# A minibinder for a xylose isomerase-like TIM barrel

The target is a xylose isomerase-like TIM barrel from unclassified Candidatus Hydrogenedentes.

Target sequence: MRGVVSMAEETGLVAGYHNHSGKDNFGAPLWDLHHMYETIGSSHLGSNFDVGHATVEGAYGDWEITARLMAPWVRMAAVKDFVFDGNKPRWVPLGEGIVDAGACLRIFREQAGFAGPVSLHFEYEVRSHDQMLEEVAKAVKHMREKVYRDAGYTS

Starting binder sequence: GDEEEEYIVRVGRKIAEKVKKLREKGEEKRIMFQLKKHPGMSFYSPVSPKKKKKSASSISDIPLYISPGKKNRKFFDDDDDDVVLLYRVKV

Predicted structure:
Amino acid sequence: MRGVVSMAEETGLVAGYHNHSGKDNFGAPLWDLHHMYETIGSSHLGSNFDVGHATVEGAYGDWEITARLMAPWVRMAAVKDFVFDGNKPRWVPLGEGIVDAGACLRIFREQAGFAGPVSLHFEYEVRSHDQMLEEVAKAVKHMREKVYRDAGYTS
Amino acid sequence: GDEEEEYIVRVGRKIAEKVKKLREKGEEKRIMFQLKKHPGMSFYSPVSPKKKKKSASSISDIPLYISPGKKNRKFFDDDDDDVVLLYRVKV
């Protein structure tokens, strides 16, 4: 991880670890990631906090505790939405699932003054170029009209 | 619409060009090593290095990007680079 920090500092990039839910054990528990961020202490390393994956992993409700833990280290936020399909997430358009991205970003704004960047992730497949642009426009509209407003950012 | 598509593509090109310049400075091997060693890591270029991020109160001050996913990347065809590239959009 220190090699990542060195490269990011030298190139002017910021590195964020994108949390993913489940099976690959990509994370030691988020507690271990939090400890690493504190130990390294660089503004060029932190969390790319994915509230969708945190919701899947946190068994519906634990994501708030995780978000509050990570807020001092948030560098960017990844937003995606899902519904459960059996015991697995099925990624869906923003606003059509169970993820409360606005509440997550509100935690980051209130506790850390978070000002982005934010990325929208389209894990569901679209069938055409035109549909992709429509899905982007729809997601951006939902961010503007609900997610950022719920987070307490003003228009 | 066509304006939204053109904007997305132009932002993606600017980020890709910055990554390419870093590669030309002989940093490509280091970047690729870190990407392969840490596949969950994302990288971005700060929007305003001179102005440190302060608490933003306005939606327009929050940079918003698109990550289309592997299956949809073909609609953002500018660069095959494995560096994590995000396409900025206007809110």
């Amino acid at each position: 991880m220190r090699g990542v920090v060195s490269m990011a500092e030298e190139t002017g990039l910021v590195a964020g670890y994108h949390n993913h839910s489940g099976k690959d054990n990509f994370g030691a528990p988020l507690w271990d990631l939090h400890h690493m961020y504190e130990t390294i202490g660089s503004s060029h390393l932190g969390s790319n906090f994915d509230v969708g994956h945190a919701t899947v992993e946190g068994a519906y409700g634990d994501w708030e505790i995780t978000a509050r833990l990570m807020a001092p280290w948030v560098r960017m936020a990844a937003v995606k939405d899902f519904v459960f399909d059996g015991n697995k997430p099925r990624w869906v358009p923003l606003g059509e699932g169970i993820v409360d991205a606005g509440a997550c970003l509100r935690i980051f704004r209130e506790q850390a003054g978070f000002a982005g960047p934010v990325s929208l992730h389209f894990e569901y497949e679209v069938r055409s170029h035109d549909q992709m642009l429509e899905e982007v426009a729809k997601a951006v509209k939902h961010m503007r009209e609900k997610v950022y407003r719920d987070a307490g950012y003003t228009s | 619409g066509d304006e939204e598509e053109e904007y997305i593509v132009r932002v993606g090109r600017k980020i890709a060009e910055k990554v390419k310049k870093l590669r030309e400075k002989g940093e490509e091997k280091r970047i690729m090593f870190q990407l392969k060693k840490h596949p969950g890591m994302s990288f971005y270029s700060p929007v305003s290095p001179k102005k440190k991020k302060k608490s933003a109160s306005s939606i327009s001050d929050i940079p918003l990007y698109i990550s289309p996913g592997k299956k949809n990347r073909k609609f953002f065809d500018d660069d095959d680079d494995d560096v994590v590239l995000l396409y900025r959009v206007k809110v």

Every structure here is a computed model of the target–binder complex, so all binding outcomes are predictions, not measurements.

## V91L

What does leucine do at the binder's C-terminus? The modelled interface is about as good as in the reference, the best design so far, which remains the starting binder. V91 rests against the target's R144 and Y148, while leucine keeps only Y148. The larger side chain brings no apparent benefit.

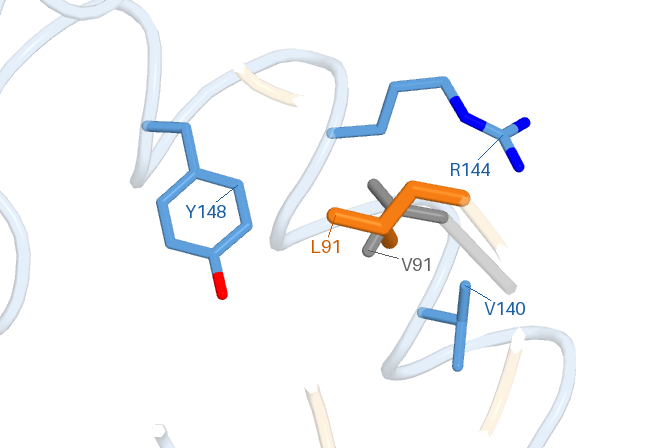
V91L beside target V140, R144 and Y148, with the old side chain gray, the new one orange and target residues blue. In every panel, a dashed line is a polar contact in that particular model; a bond that most other predictions lack is treated as absent in the text.

## L64R, P68T and K71R

How does the binder fare with arginine in its third strand and changes in the following loop? The modelled interface deteriorates, and the variant is dropped. Binder L64 lay against the target's hydrophobic V118, L120 and V140, P68 grazed F122, and K71 met E125. The variant cannot be placed reliably, so its contacts are unknown. A charge in the hydrophobic patch is a plausible cause, though untested alone.

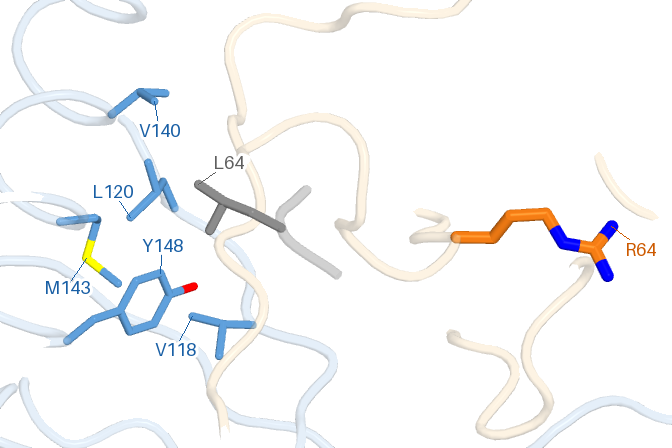
L64R, laid onto the earlier pose, near target V118, L120, V140, M143 and Y148.

## Q34I

What happens when isoleucine replaces glutamine in the first strand? The modelled interface improves greatly, and this variant becomes the reference. Q34 lay against target G3, V4 and M7 and hydrogen-bonded to V4's backbone, whereas I34 only brushes H121. Meanwhile, E5 in the binder's first helix gains hydrogen bonds to the backbone of target M1 and R2, and binder H38 and M41 lose some packing. The benefit probably comes from this rearrangement, since isoleucine itself touches so little.

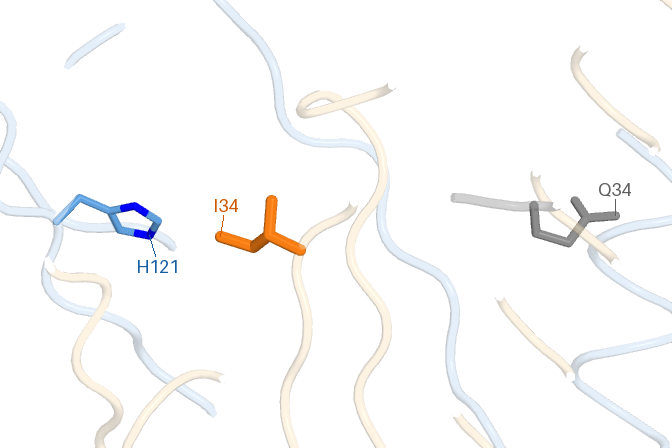
Q34I near target H121, with the old binder laid onto the new pose.

## G40S

What follows from giving this loop glycine a side chain? The modelled interface holds steady, and the reference stays. Serine preserves the backbone hydrogen bond with target H18, adds packing on Y17 and hydrogen-bonds to H20. Extra contacts do not always bring a better prediction.

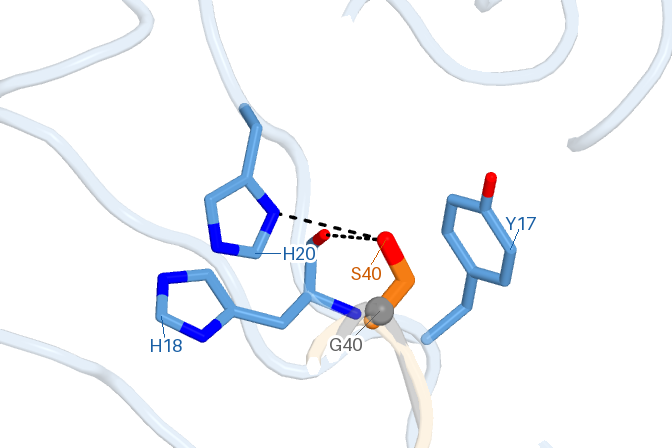
G40S beside target Y17, H18 and H20.

## F75L

How does leucine compare with phenylalanine at this loop position? The modelled interface is essentially unchanged, so F75 remains. Its ring spans target V126, R127, S128 and H129. Leucine reaches only S128 and H129, while binder N72 picks up V126, perhaps compensating.

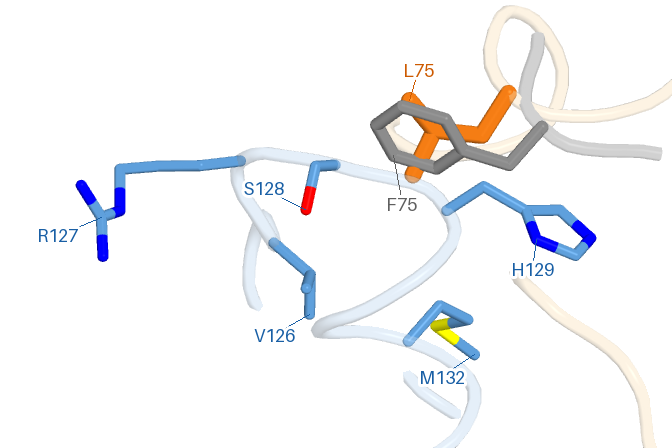
F75L beside target V126 to H129 and M132.

## F43L

And the same swap in the second strand? Here the modelled interface deteriorates sharply, and F43 is kept. The ring sits among target V4, M7, L13 and A15. Leucine no longer reaches V4, and binder E5 loses its hold on M1 and R2. This hydrophobic site seems to need the ring's bulk, which may also steady the target's N-terminus.

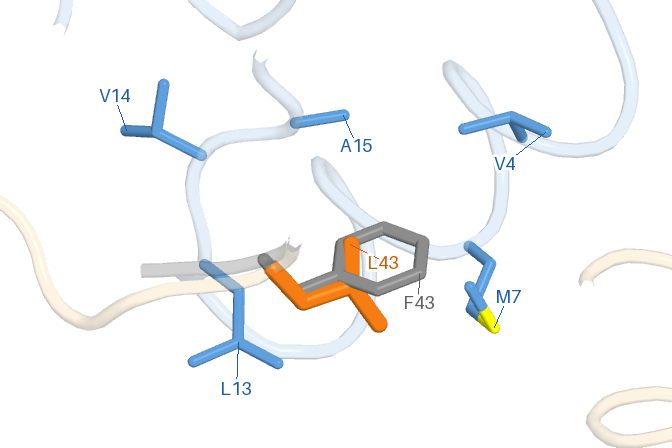
F43L among target V4, M7, L13, V14 and A15.

## I15V, G40Q and N72Y

What comes of a smaller first-helix residue and larger loop residues? A large deterioration of the modelled interface rules this variant out. Binder V15 still touches target L13, and Q40 adds contacts with Y17, H18 and H20. Y72 packs on V126, H129 and M132 but forfeits asparagine's hydrogen bonds to the backbone of F122, Y124 and V126. Binder E5 also lets go of M1 and R2. The lost polar contacts may matter, but no change is isolated.

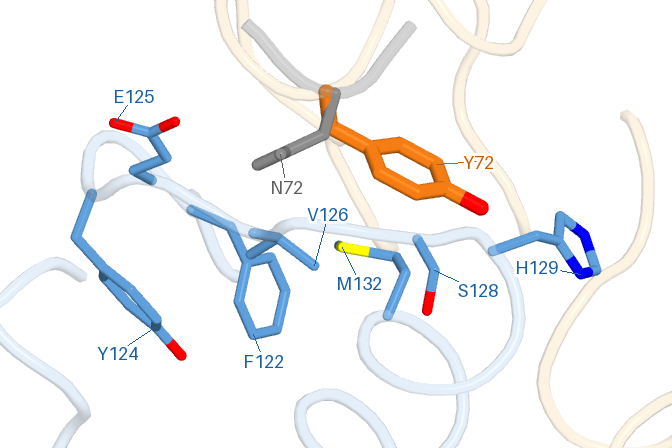
N72Y beside target F122, Y124 to V126, H129 and M132.

## P39A, S67Y and F75P

What if a proline leaves one loop and enters another, with tyrosine in the third strand? The modelled interface stays level, and the reference stands. Binder position 39 barely meets the target either way. Y67 keeps its backbone pairing with target L120 and F122 but loses serine's hydrogen bond to H121. P75 only grazes H129, and binder K74 loses its salt bridge to E125. These lost contacts appear dispensable in this combination.

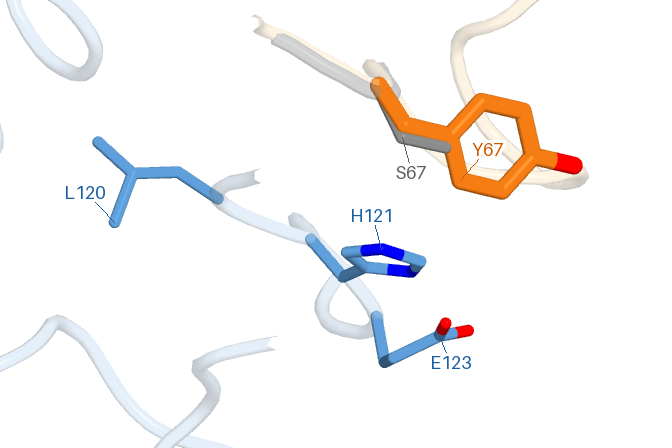
S67Y beside target L120, H121 and E123.

## F43L, A56P and F75L

How do the leucine swaps behave together with a loop proline? The modelled interface deteriorates markedly, and none is carried forward. Binder L43 again misses target V4, and E5 again releases M1 and R2. P56 loses alanine's contact with A115, and L75 loses R127. F43L was very costly alone while F75L was neutral, making F43L the likeliest cause.

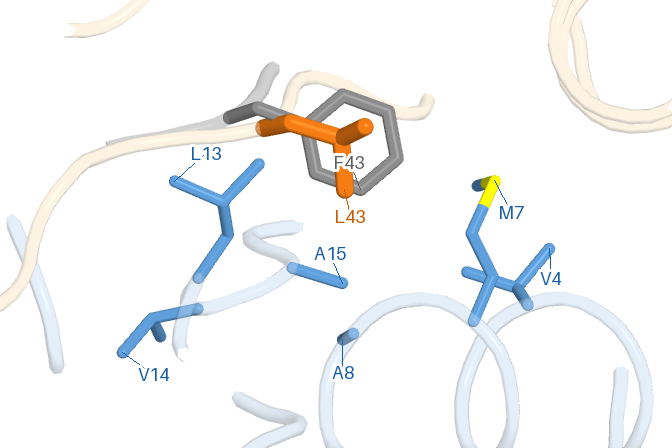
F43L among target V4, M7, A8, L13, V14 and A15.

## G40A, S42V and Y44F

What is the effect of making the second strand and its preceding loop more hydrophobic? The modelled interface neither improves nor deteriorates appreciably, leaving the reference in place. Binder A40 adds packing on target Y17 and F26, V42 trades a hydrogen bond to N48 for contact with M76, and F44 meets M76 and P117 as tyrosine did. Backbone pairing with V14, G16 and H18 survives, and may matter more than the hydroxyls.

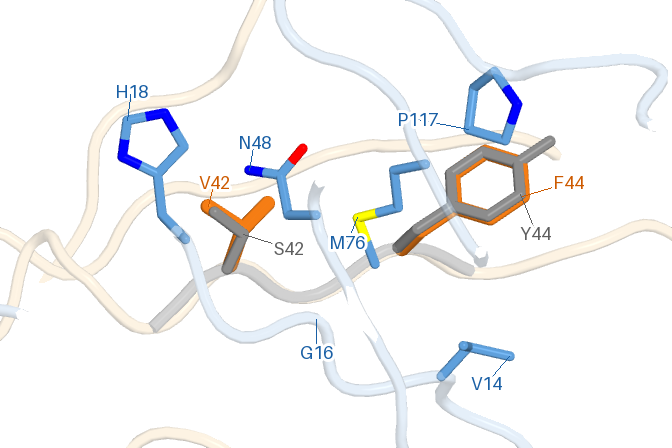
Y44F and S42V near target V14, G16, H18, N48, M76 and P117.

## A16L, Y65E and I66F

What results from a first-helix leucine plus an acid and a ring in the third strand? The modelled interface deteriorates, so the changes are discarded. Binder L16 loses alanine's contact with target T11, while F66 keeps isoleucine's partners, L120, F122 and V136. E65 retains its backbone bonds but not the ring's packing on P117 and S119, a surface that may suit a carboxylate poorly. Binder E5 also detaches from M1 and R2, and the blame cannot be divided.

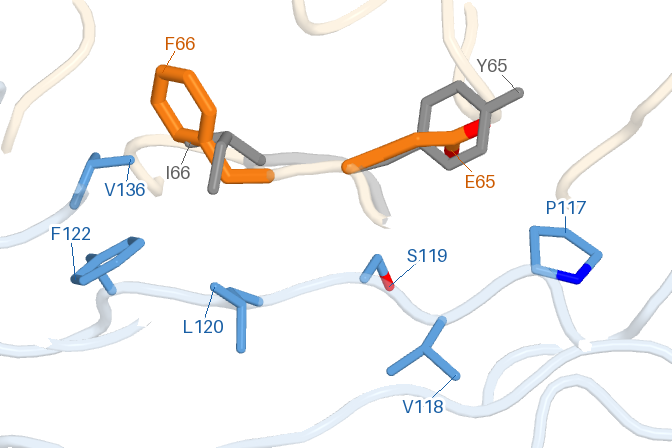
Y65E and I66F beside target P117 to L120, F122 and V136.

## G12W, Y65S and S67Q

What does a first-helix tryptophan do alongside polar third-strand changes? The modelled interface deteriorates steeply, and the reference is retained. Where glycine hardly touched the target, W12 presses on V4 and A15, possibly crowding the site binder F43 uses, and binder E5 loses N-terminal contacts. S65 gives up packing on target P117 and S119, and Q67 loses the hydrogen bond to H121. Any of these could contribute.

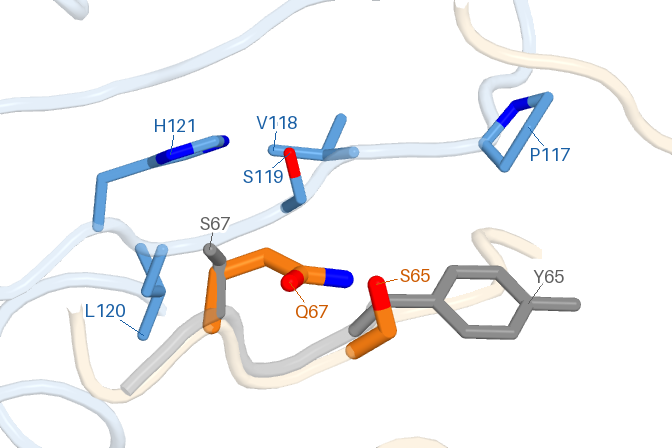
S67Q and Y65S along target P117 to H121.

## P39F, S57A and P63R

How does the binder respond to these scattered loop changes? Its modelled interface deteriorates substantially, and the variant is set aside. Binder F39 only skims target Y17. A57 loses one mode of hydrogen bonding to T154 but packs on A115 and Y153, and R63 keeps proline's contacts with P117 and V118. These local differences explain little. Elsewhere, binder E5 loses M1 and R2, and binder E4 comes near the like-charged target D32, suggesting a shifted helix.

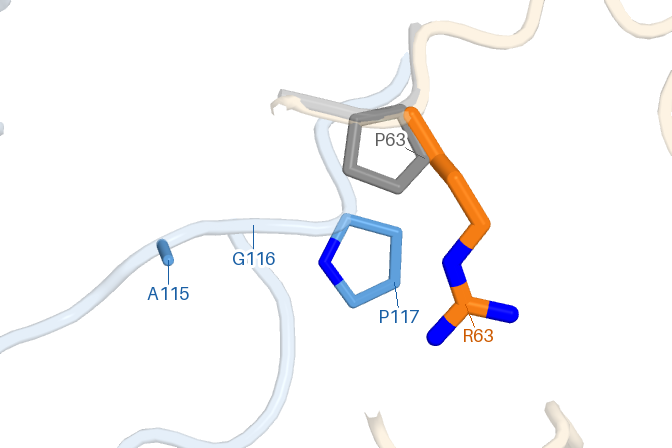
P63R beside target A115, G116 and P117.

## S58K, Y65F and S67N

What about a loop lysine with phenylalanine and asparagine in the third strand? The modelled interface improves, making this the new reference. Binder K58, like serine, barely touches the target's C-terminal tail. F65 preserves packing on target P117 and S119, so the hydroxyl seems unnecessary, and N67 retains the hydrogen bond to H121. Binder P68 gains contact with M132, while N72 loses its bond to F122. Such small differences do not reveal which change helps.

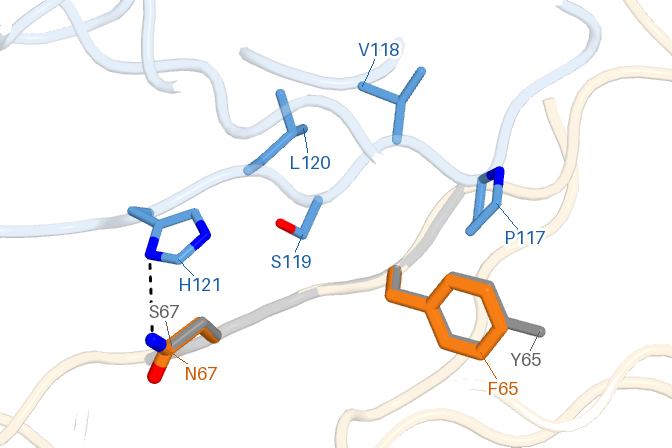
Y65F and S67N along target P117 to H121.

## I31F, S45A and F75Y

What happens with changes in the first and second strands and a loop tyrosine? The modelled interface improves, and the variant takes over as the reference. Binder position 31 has no stable target contact before or after, and position 45 still just grazes L13. Y75 adds hydrogen bonds to the backbone of target V126, R127 and S128 and packs on M132, which binder P68 releases. The new hydroxyl is an appealing explanation, but F75Y is not tested alone.

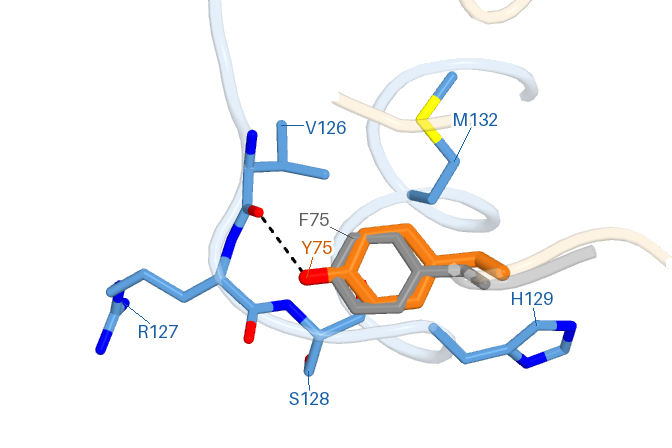
F75Y beside target V126 to H129 and M132.

## The final design

The best design carries I31F, Q34I, S45A, S58K, Y65F, S67N and F75Y. Its modelled interface is confidently placed and greatly improved over the start.

Final binder sequence: GDEEEEYIVRVGRKIAEKVKKLREKGEEKRFMFILKKHPGMSFYAPVSPKKKKKSASKISDIPLFINPGKKNRKYFDDDDDDVVLLYRVKV

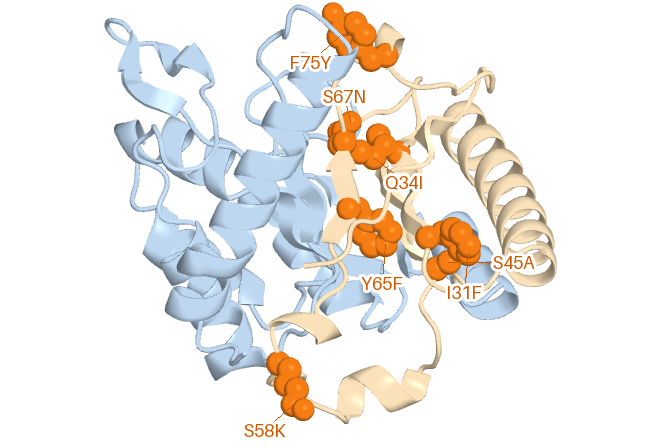
The final complex, with the target pale blue, the binder pale orange and side chains that differ from the start as orange spheres.

## What this target wants

The predictions favor a binder that pairs its backbone with two target strands: binder residues 40 to 44 along V14 to H18, and 63 to 67 along V118 to F122. The clearest side-chain preference is phenylalanine at binder 43, filling the site between target V4, M7, L13 and A15. Isoleucine is strongly favored over glutamine at 34, apparently by letting binder E5 engage the target's N-terminal backbone, a contact eroded in many poorer variants.

Evidence from combined changes is less certain. It favors a hydrophobic residue at binder 64, an aromatic ring at 65, and asparagine at 72 and tyrosine at 75 to bond with the target loop around V126. Binder 40 accepts small residues, 67 tolerates several side chains, and 91 takes valine or leucine.

The predictions argue against leucine at binder 43 and, more tentatively, against charge at 64, loss of the ring at 65, bulk at 12 or 72, and the P39F, S57A and P63R combination.